A surface built mostly from β-strands is a hard thing to grip. The site here, on a surface antigen domain-containing protein from an unclassified Cellvibrio, mixes hydrophobic side chains with serines, charged residues and loops. A binder has to cover the greasy parts while leaving the polar groups with partners. Every structure and outcome below is a computational prediction, and none was tested by experiment.

Target: MKKAAILLGFVGLMLLSWTGNAANVSFLKNSLLQQLTDEDITSLKQDVTQVLNKTPDQKIIRWRSANNKIQVQILPKLSFMEGSRECRRTLFKFTADQRRAEHYRFDICKDSAGRWHISDSLMRQTTDSDWSLLEDTVKEVLESDKDNRIPASWFNPDSKHSGVVVPISVLSHEGKFCRELAISIINAKGGTMDGHYTFCKVNGEWARLAR

Starting design: MFEKLLEKFSEYGLYFAFNAARALKEAGYSPEERRELFKRMIKKVLKFNEEEYERALEFLLEEDGYEAMRREIRRR

The predicted pose of the binder on its target:
Amino acid sequence: MKKAAILLGFVGLMLLSWTGNAANVSFLKNSLLQQLTDEDITSLKQDVTQVLNKTPDQKIIRWRSANNKIQVQILPKLSFMEGSRECRRTLFKFTADQRRAEHYRFDICKDSAGRWHISDSLMRQTTDSDWSLLEDTVKEVLESDKDNRIPASWFNPDSKHSGVVVPISVLSHEGKFCRELAISIINAKGGTMDGHYTFCKVNGEWARLAR
Amino acid sequence: MFEKLLEKFSEYGLYFAFNAARALKEAGYSPEERRELFKRMIKKVLKFNEEEYERALEFLLEEDGYEAMRREIRRR
């Protein structure tokens, strides 16, 4: 597989999720991504691979083009399993002087050979209202009695998606009260995405602990 | 038995019910806990009538039915 084809797949998937109604290749032609040289693209791919392999969720890694005119912030936001396949939802923020920042979101999944590819993962189908239901359900479980493991579920009649949140354990991290949750999201065709996440109470608010 | 269960439920409702049962089983709840928790989760979401609930409960919480459903879902 050629390096240029992989990068085009990157951008193509982002267009479909980003624009909603108007996926248009001409929108990409003016992008900061298209201004990168082949050497910059190779360098960026190397850094992204290192981030996907080693960087905890919710930690920003910064990359700069060789001429220092373009910066990319790389943020692995969410790690999840889709079957046996490890996946990471990763945000990219491209910036340059006197340009509006350009934001991309990709689900990037690891194959059996350990290589990372942009994927049309089931997580891409999760709608804004699905996320709102999940957030409410997570809050419900986090606020529930720590001595009784009471799970919760949600269903979105618009998307036909649903989810289950199960409290797994209670722990202390750096003096903070934390709870580990198992979270499943289930699409309209029965496909599931699963993850374990730890949330800690910081100044009265719940924040997800870095992976 | 699986075909009859499908005739009684919508397909997406069956997928949710199976995944709820799976999540409770994988989390290590006792059979008694799973029965009570599953009942609440399904009634909150899928609005089964009592007959549909009892058939789902019997099928998905008993080992034979659970495994039959797991095989069918994996086949699809």
């Amino acid at each position: 597989m050629k390096k240029a084809a992989i990068l085009l797949g990157f951008v193509g998937l982002m267009l479909l999720s980003w624009t909603g109604n108007a996926a248009n290749v001409s929108f990409l032609k003016n992008s900061l991504l298209q201004q990168l040289t082949d050497e910059d693209i190779t360098s960026l791919k190397q850094d992204v691979t290192q981030v996907l392999n080693k960087t905890p969720d919710q930690k920003i890694i910064r990359w700069r083009s060789a001429n220092n005119k373009i910066q990319v912030q790389i943020l692995p936001k969410l790690s999840f399993m889709e079957g046996s396949r490890e996946c990471r939802r990763t945000l990219f923020k491209f910036t340059a002087d006197q340009r509006r920042a350009e934001h991309y979101r990709f689900d990037i999944c690891k194959d059996s050979a350990g290589r990372w590819h942009i994927s049309d993962s089931l997580m891409r189908q999760t709608t804004d209202s699905d996320w709102s239901l999940l957030e409410d359900t997570v809050k419900e479980v986090l606020e529930s009695d720590k001595d009784n493991r009471i799970p919760a579920s949600w269903f979105n009649p618009d998307s036909k998606h649903s989810g289950v949140v199960v409290p797994i354990s209670v722990l202390s991290h750096e003096g903070k009260f934390c709870r580990e949750l198992a979270i499943s999201i289930i699409n309209a065709k029965g496909g599931t995405m699963d993850g374990h996440y730890t949330f800690c109470k910081v100044n009265g608010e719940w924040a997800r602990l870095a992976r | 038995m699986f075909e009859k269960l499908l005739e009684k439920f919508s397909e997406y409702g069956l997928y949710f019910a199976f995944n709820a049962a799976r999540a409770l089983k994988e989390a290590g709840y006792s059979p008694e806990e799973r029965r009570e928790l599953f009942k609440r989760m399904i009634k909150k979401v899928l609005k089964f009538n009592e007959e549909e609930y009892e058939r789902a409960l019997e099928f998905l919480l008993e080992e034979d039915g659970y495994e039959a459903m797991r095989r069918e879902i994996r086949r699809r």

All mutations were made in this helical minibinder. It has 76 residues, so any higher residue number belongs to the target.

## Variant 1: Y29S

Y29, in the loop after binder helix 2, hydrogen-bonded to the backbone of target R149 and lay against R149 and V166. Replacing it with serine was predicted to destabilize the complex severely, leaving no reliable binding mode. Serine keeps a hydroxyl, but probably lacks both the reach for that bond and the surface for packing.

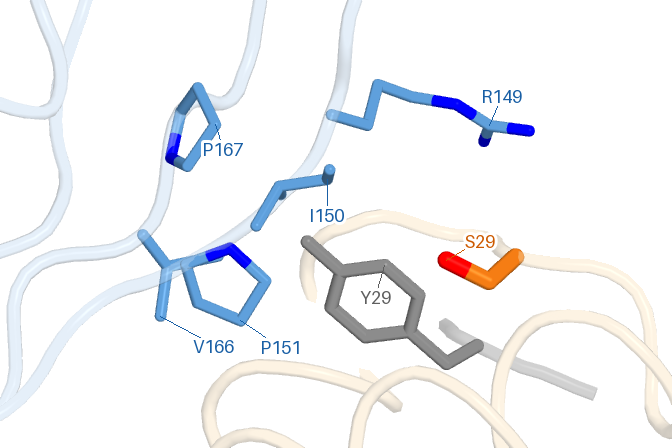
Y29S near target R149 and V166, with the old side chain in gray, the new one in orange and target residues in blue. Only one of the repeated predictions is pictured each time, with dashes for its possible hydrogen bonds; the text follows the consensus of the predictions, so the two can differ.

## Variant 2: M41I/V45E

In binder helix 3, M41 touched target P151 and V164, while V45 rested on F155. The double mutant came out far behind in the prediction and could not be docked with confidence. A branched isoleucine may fit poorly, or a carboxylate may be unwelcome beside an aromatic ring, but the two effects could not be separated.

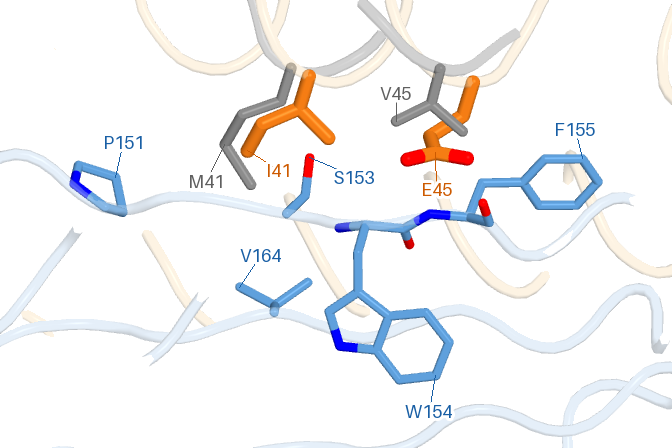
M41I/V45E overlaid on the earlier pose, near target P151, F155 and V164.

## Variant 3: L24F

L24, in helix 2, leaned on target P151. Phenylalanine was predicted to be strongly deleterious, and no convincing complex emerged. The rigid ring may have needed more room than this spot offers.

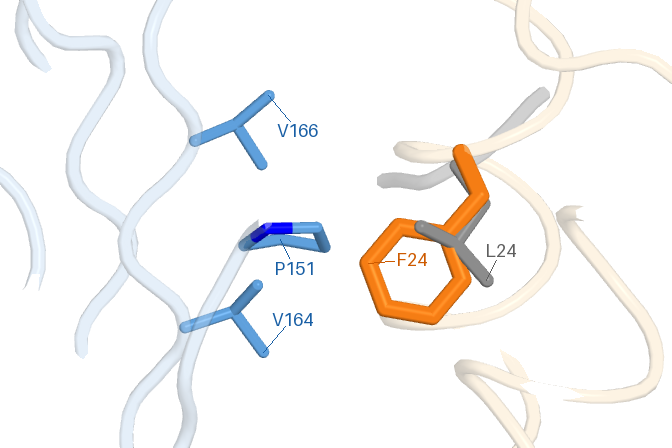
L24F overlaid on the earlier pose, near target P151, V164 and V166.

## Variant 4: A27V

At the end of helix 2, the backbone of A27 hydrogen-bonded to target R149. Valine came out behind in the prediction. It reached V166 and I168, but the hydrogen bond disappeared, suggesting that the added packing did not repay the loss.

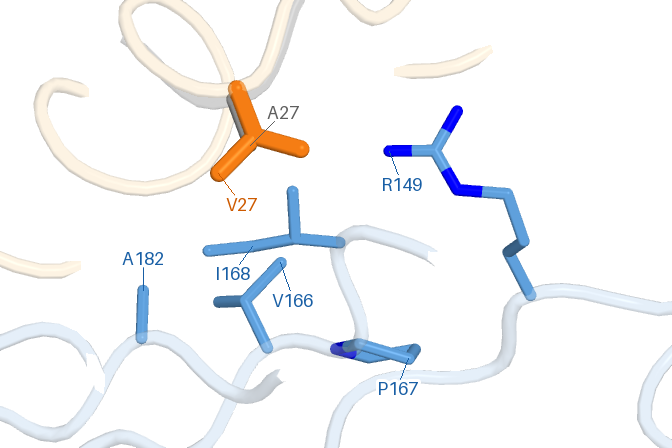
A27V beside target R149, V166 and I168.

## Variant 5: Y15S/M41L

Y15, in helix 2, lay against the target loop at K189 and G190, and M41 sat on P151 and V164. Changing both was predicted to stabilize the complex substantially, and this became the working design.

The binder shifted its pose. S15 hydrogen-bonded to the backbone of G190, while L41 kept methionine's partners, added A152 and S153, and made a backbone hydrogen bond to S153. Binder helix 5 also picked up target K77 and L78, although binder N19 and L24 lost their packing. Smaller side chains may have let the helices settle closer, but neither mutation can be credited alone.

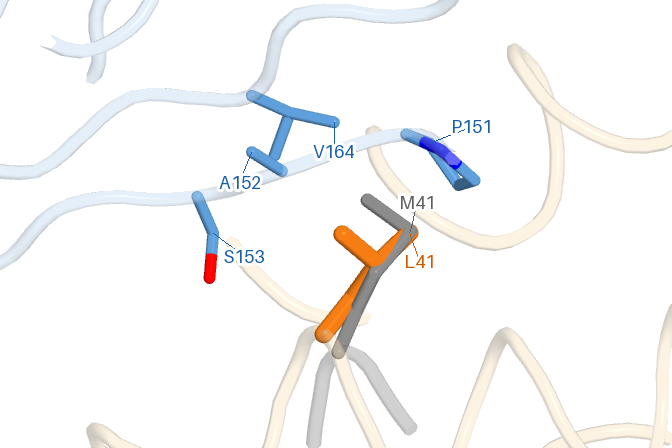
M41L among target P151, A152, S153 and V164, with the old binder overlaid on the new pose.

## Variant 6: L37W

L37, in helix 3, was another binder residue resting on target P151. With tryptophan, the design fell far behind in the prediction and had no dependable pose. As at position 24, a large aromatic probably crowded the proline.

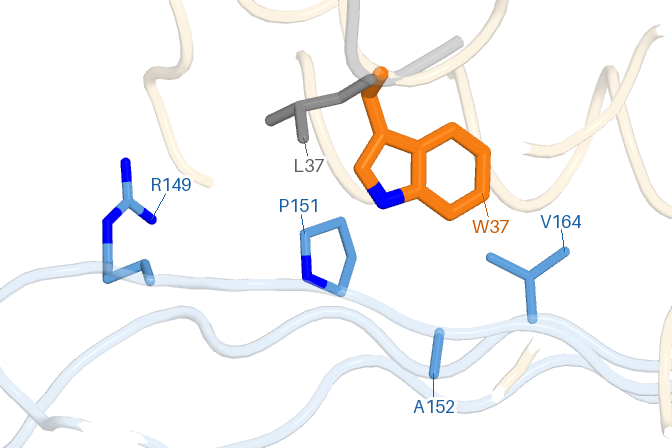
L37W overlaid on the earlier pose, near target R149, P151 and V164.

## Variant 7: F2Y/G28L

F2, in helix 1, had no consistent contact with the target, and the loop residue G28 only grazed R149. The pair of mutations was predicted to be beneficial, and both joined the working design.

Neither new side chain engaged the target more than the old one. Binder N19 regained target I186, while contacts with V164, V166 and K77 were lost. These changes do not explain the gain, which may reflect an effect on the binder's own fold.

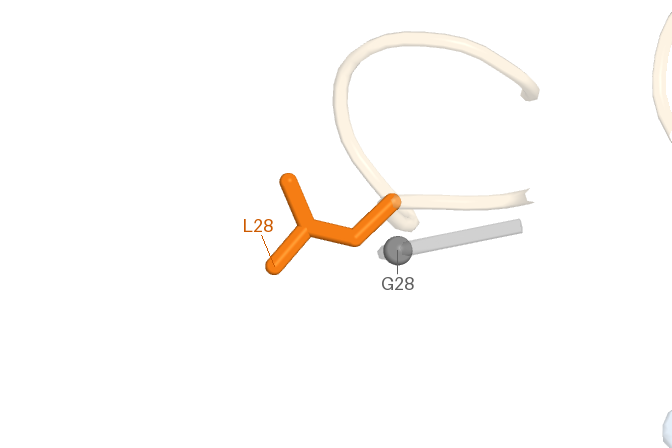
G28L, with no target residue close enough to be drawn.

## Variant 8: N19I/L41M

N19, in helix 2, touched target I186, while L41 covered P151, A152 and S153. This combination was predicted to destabilize the complex markedly. I19 added T192, and the restored methionine kept P151 and the backbone bond but exchanged packing on A152 and S153 for V164. A salt bridge from binder E67 to target R89 also went. The result fits a preference for leucine at 41, though I19 could equally be responsible.

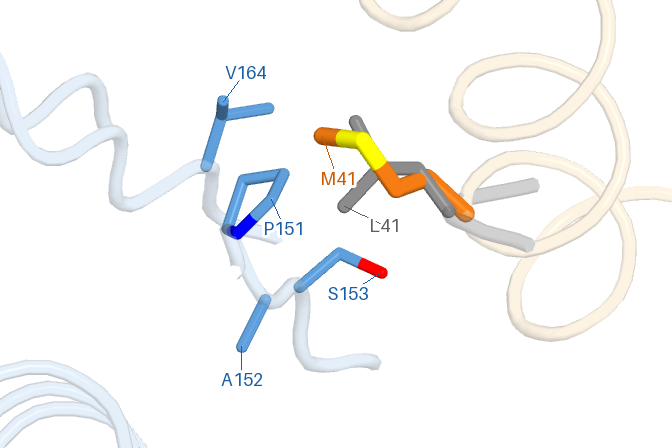
L41M beside target P151, A152, S153 and V164.

## Variant 9: K44I

K44, in helix 3, lay against target S153 and hydrogen-bonded to its backbone. Isoleucine proved highly deleterious in the prediction, with no trustworthy placement of the binder. A short hydrocarbon side chain cannot donate that bond, which likely left a backbone carbonyl without its partner.

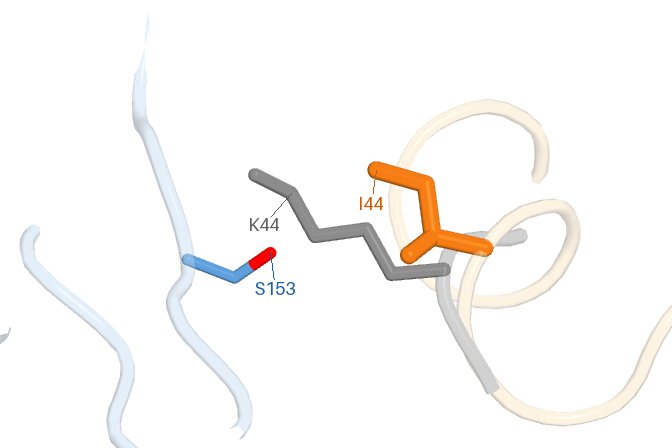
K44I overlaid on the earlier pose, next to target S153.

## Variant 10: V45I

V45I added one carbon to the side chain resting on target F155. It was predicted to be deleterious. Isoleucine still met F155, and elsewhere binder A23 and E26 gained contacts with V166 and H196. Nothing in these contacts accounts for the setback, though valine may already fill the space.

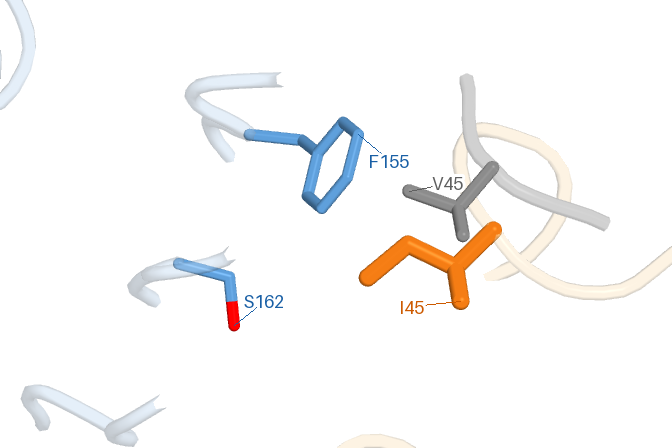
V45I beside target F155 and S162.

## Variant 11: Y29F

Y29F removed just the hydroxyl from the tyrosine that bonded to target R149 and packed against R149 and V166. The prediction placed it behind the working design. The ring stayed on R149 but lost the hydrogen bond and V166, and the E67–R89 salt bridge vanished too. Since serine had collapsed the predicted pose altogether, both ring and hydroxyl appear to contribute.

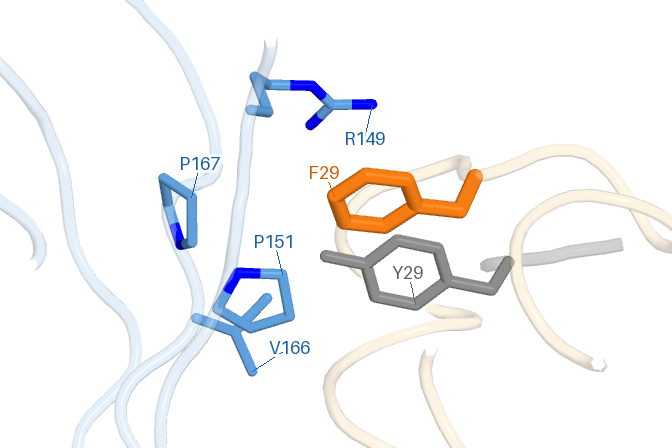
Y29F near target R149, P151 and V166.

## Variant 12: L28I

The binder's loop residue L28 only brushed target R149. Swapping it for isoleucine was predicted to be neutral, so leucine stayed. The backbone hydrogen bond to R149 passed from A27 to I28, and binder Y12 gained contacts with K160, S162 and I186. Side-chain branching at 28 seems to matter little.

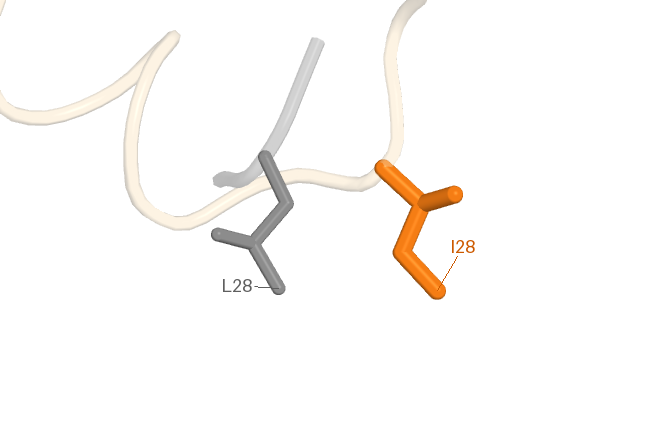
L28I, with no target residue near enough to be shown.

## Variant 13: E11W/A20I

In helix 2, E11 lay against target K189, and A20 made marginal contact with V164. Enlarging both was predicted to destabilize the complex badly. I20 packed against V164, but W11 merely skimmed K189 and G190, and the pose moved. Binder Y12 gained hydrogen bonds but lost its packing on F155 and K160, and F16 left S153. Either bulky residue could have levered the helix out of place.

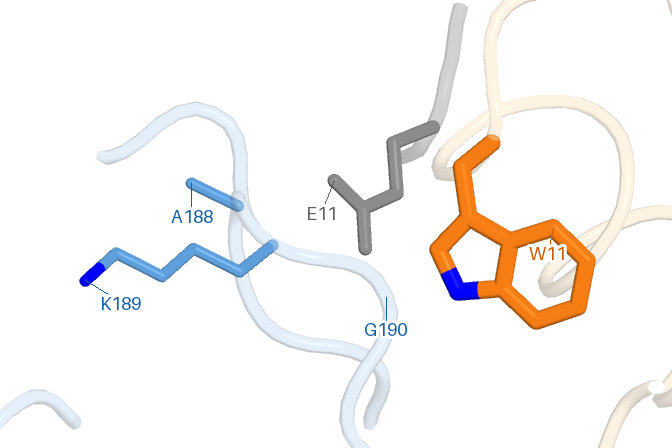
E11W near target A188, K189 and G190.

## Variant 14: Y29R/R40Q

Y29 still held target R149, while R40, in helix 3, was only loosely in touch with I150. This variant landed far behind in the prediction, without a credible pose. Given the other substitutions at 29, losing tyrosine is the likelier cause, perhaps worsened by putting one arginine beside another. R40Q was never tried alone.

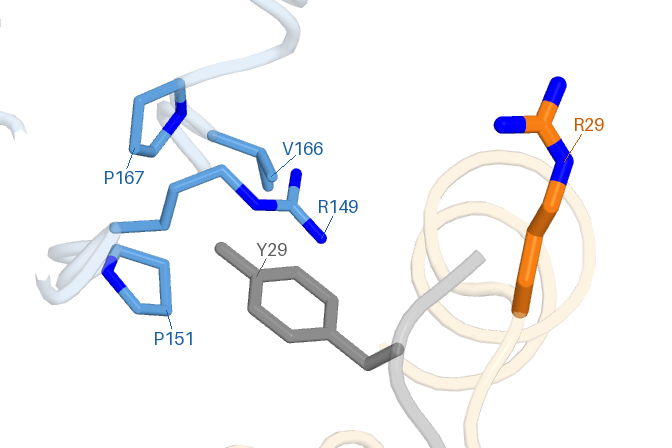
Y29R overlaid on the earlier pose, near target R149, P151 and V166.

## Variant 15: Y12H

Y12, in helix 2, packed against target F155, K160 and A188. Histidine came out ahead in the prediction and was carried into the working design.

H12 kept F155 and A188, added I186, and hydrogen-bonded to S162 and the backbone of K160. Further along the helix, A20 and A23 settled onto V164 and V166, while N19 moved from I186 to S184 and Y29 lost V166. A compact ring with two nitrogens probably suits this partly polar niche. Tyrosine had made the same bonds in variants 12 and 13 without a net benefit, so fit likely matters too.

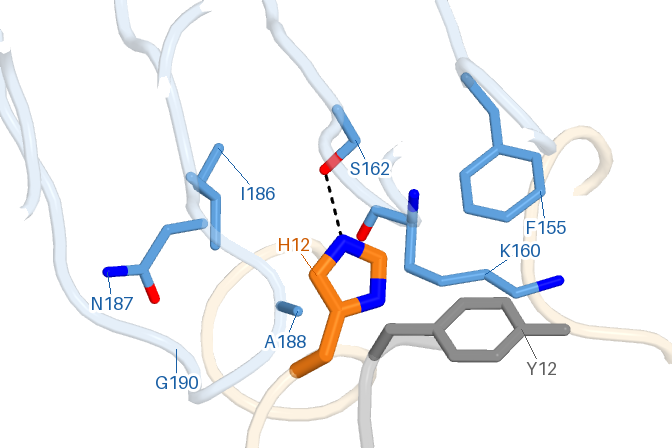
Y12H among target F155, K160, S162, I186 and A188.

## Variant 16: R70Y/R74M

In helix 5, R70 lay across target L78 and F80, while R74 touched F80 and hydrogen-bonded to the backbone of M81. Replacing both was predicted to be strongly deleterious. Y70 found no lasting partner, M74 moved to the target's L75 and L91, and helix 2 lost packing on V164 and S184. Arginine's long stem and polar tip may suit this strand, though the two positions were not tested separately.

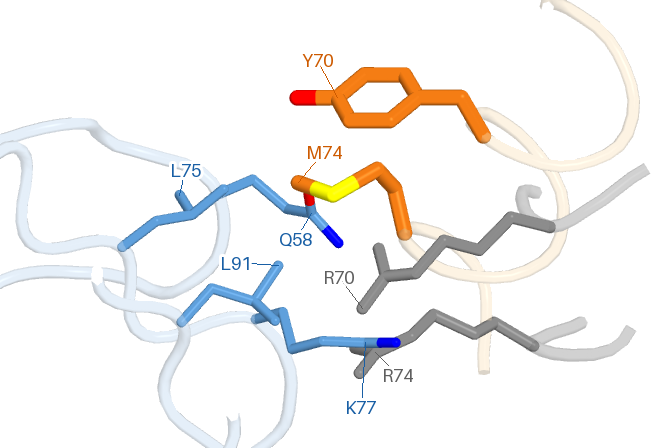
R70Y/R74M near target Q58, L75, K77 and L91, with the old binder overlaid on the new pose.

## What the target wants

The best design was variant 15, carrying F2Y/Y12H/Y15S/G28L/M41L. It came out far ahead of the start, with a confidently predicted interface.

Final design: MYEKLLEKFSEHGLSFAFNAARALKEALYSPEERRELFKRLIKKVLKFNEEEYERALEFLLEEDGYEAMRREIRRR

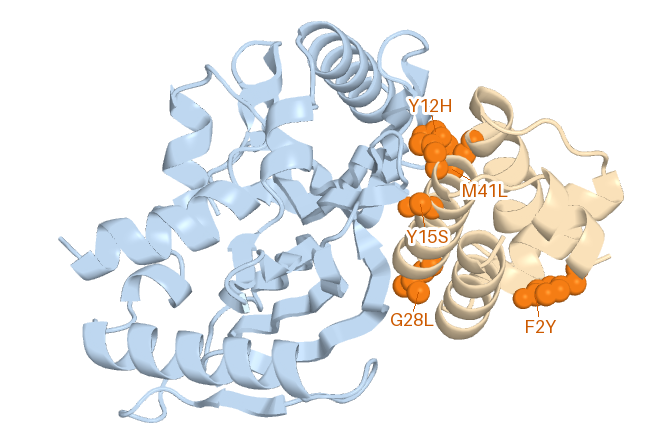
The final complex, with the target in pale blue, the binder in pale orange and the changed side chains as orange spheres.

The predictions favor side chains that pair with the target's exposed backbone: histidine at 12 for K160, tyrosine at 29 for R149 and lysine at 44 for S153. Serine at 15, bonding to G190, and arginine at 74, bonding to M81, fit the pattern, though each was changed only in a pair.

Between these anchors, the predictions favor modest hydrophobic residues: L37 and L41 over target P151, V45 on F155, and alanines at 20, 23 and 27, with leucine retained at 24. Binder F16 covers S153, S162 and V164, and R22 forms a salt bridge with D194, but neither was varied. Helix 5 adds a second patch, where R70 and R74 lie on F80.

The changes to avoid, by these predictions, are large aromatics at 24 and 37, extra bulk at 27 and 45, and substitutions that give up a hydrogen bond to the target's backbone for hydrophobic surface.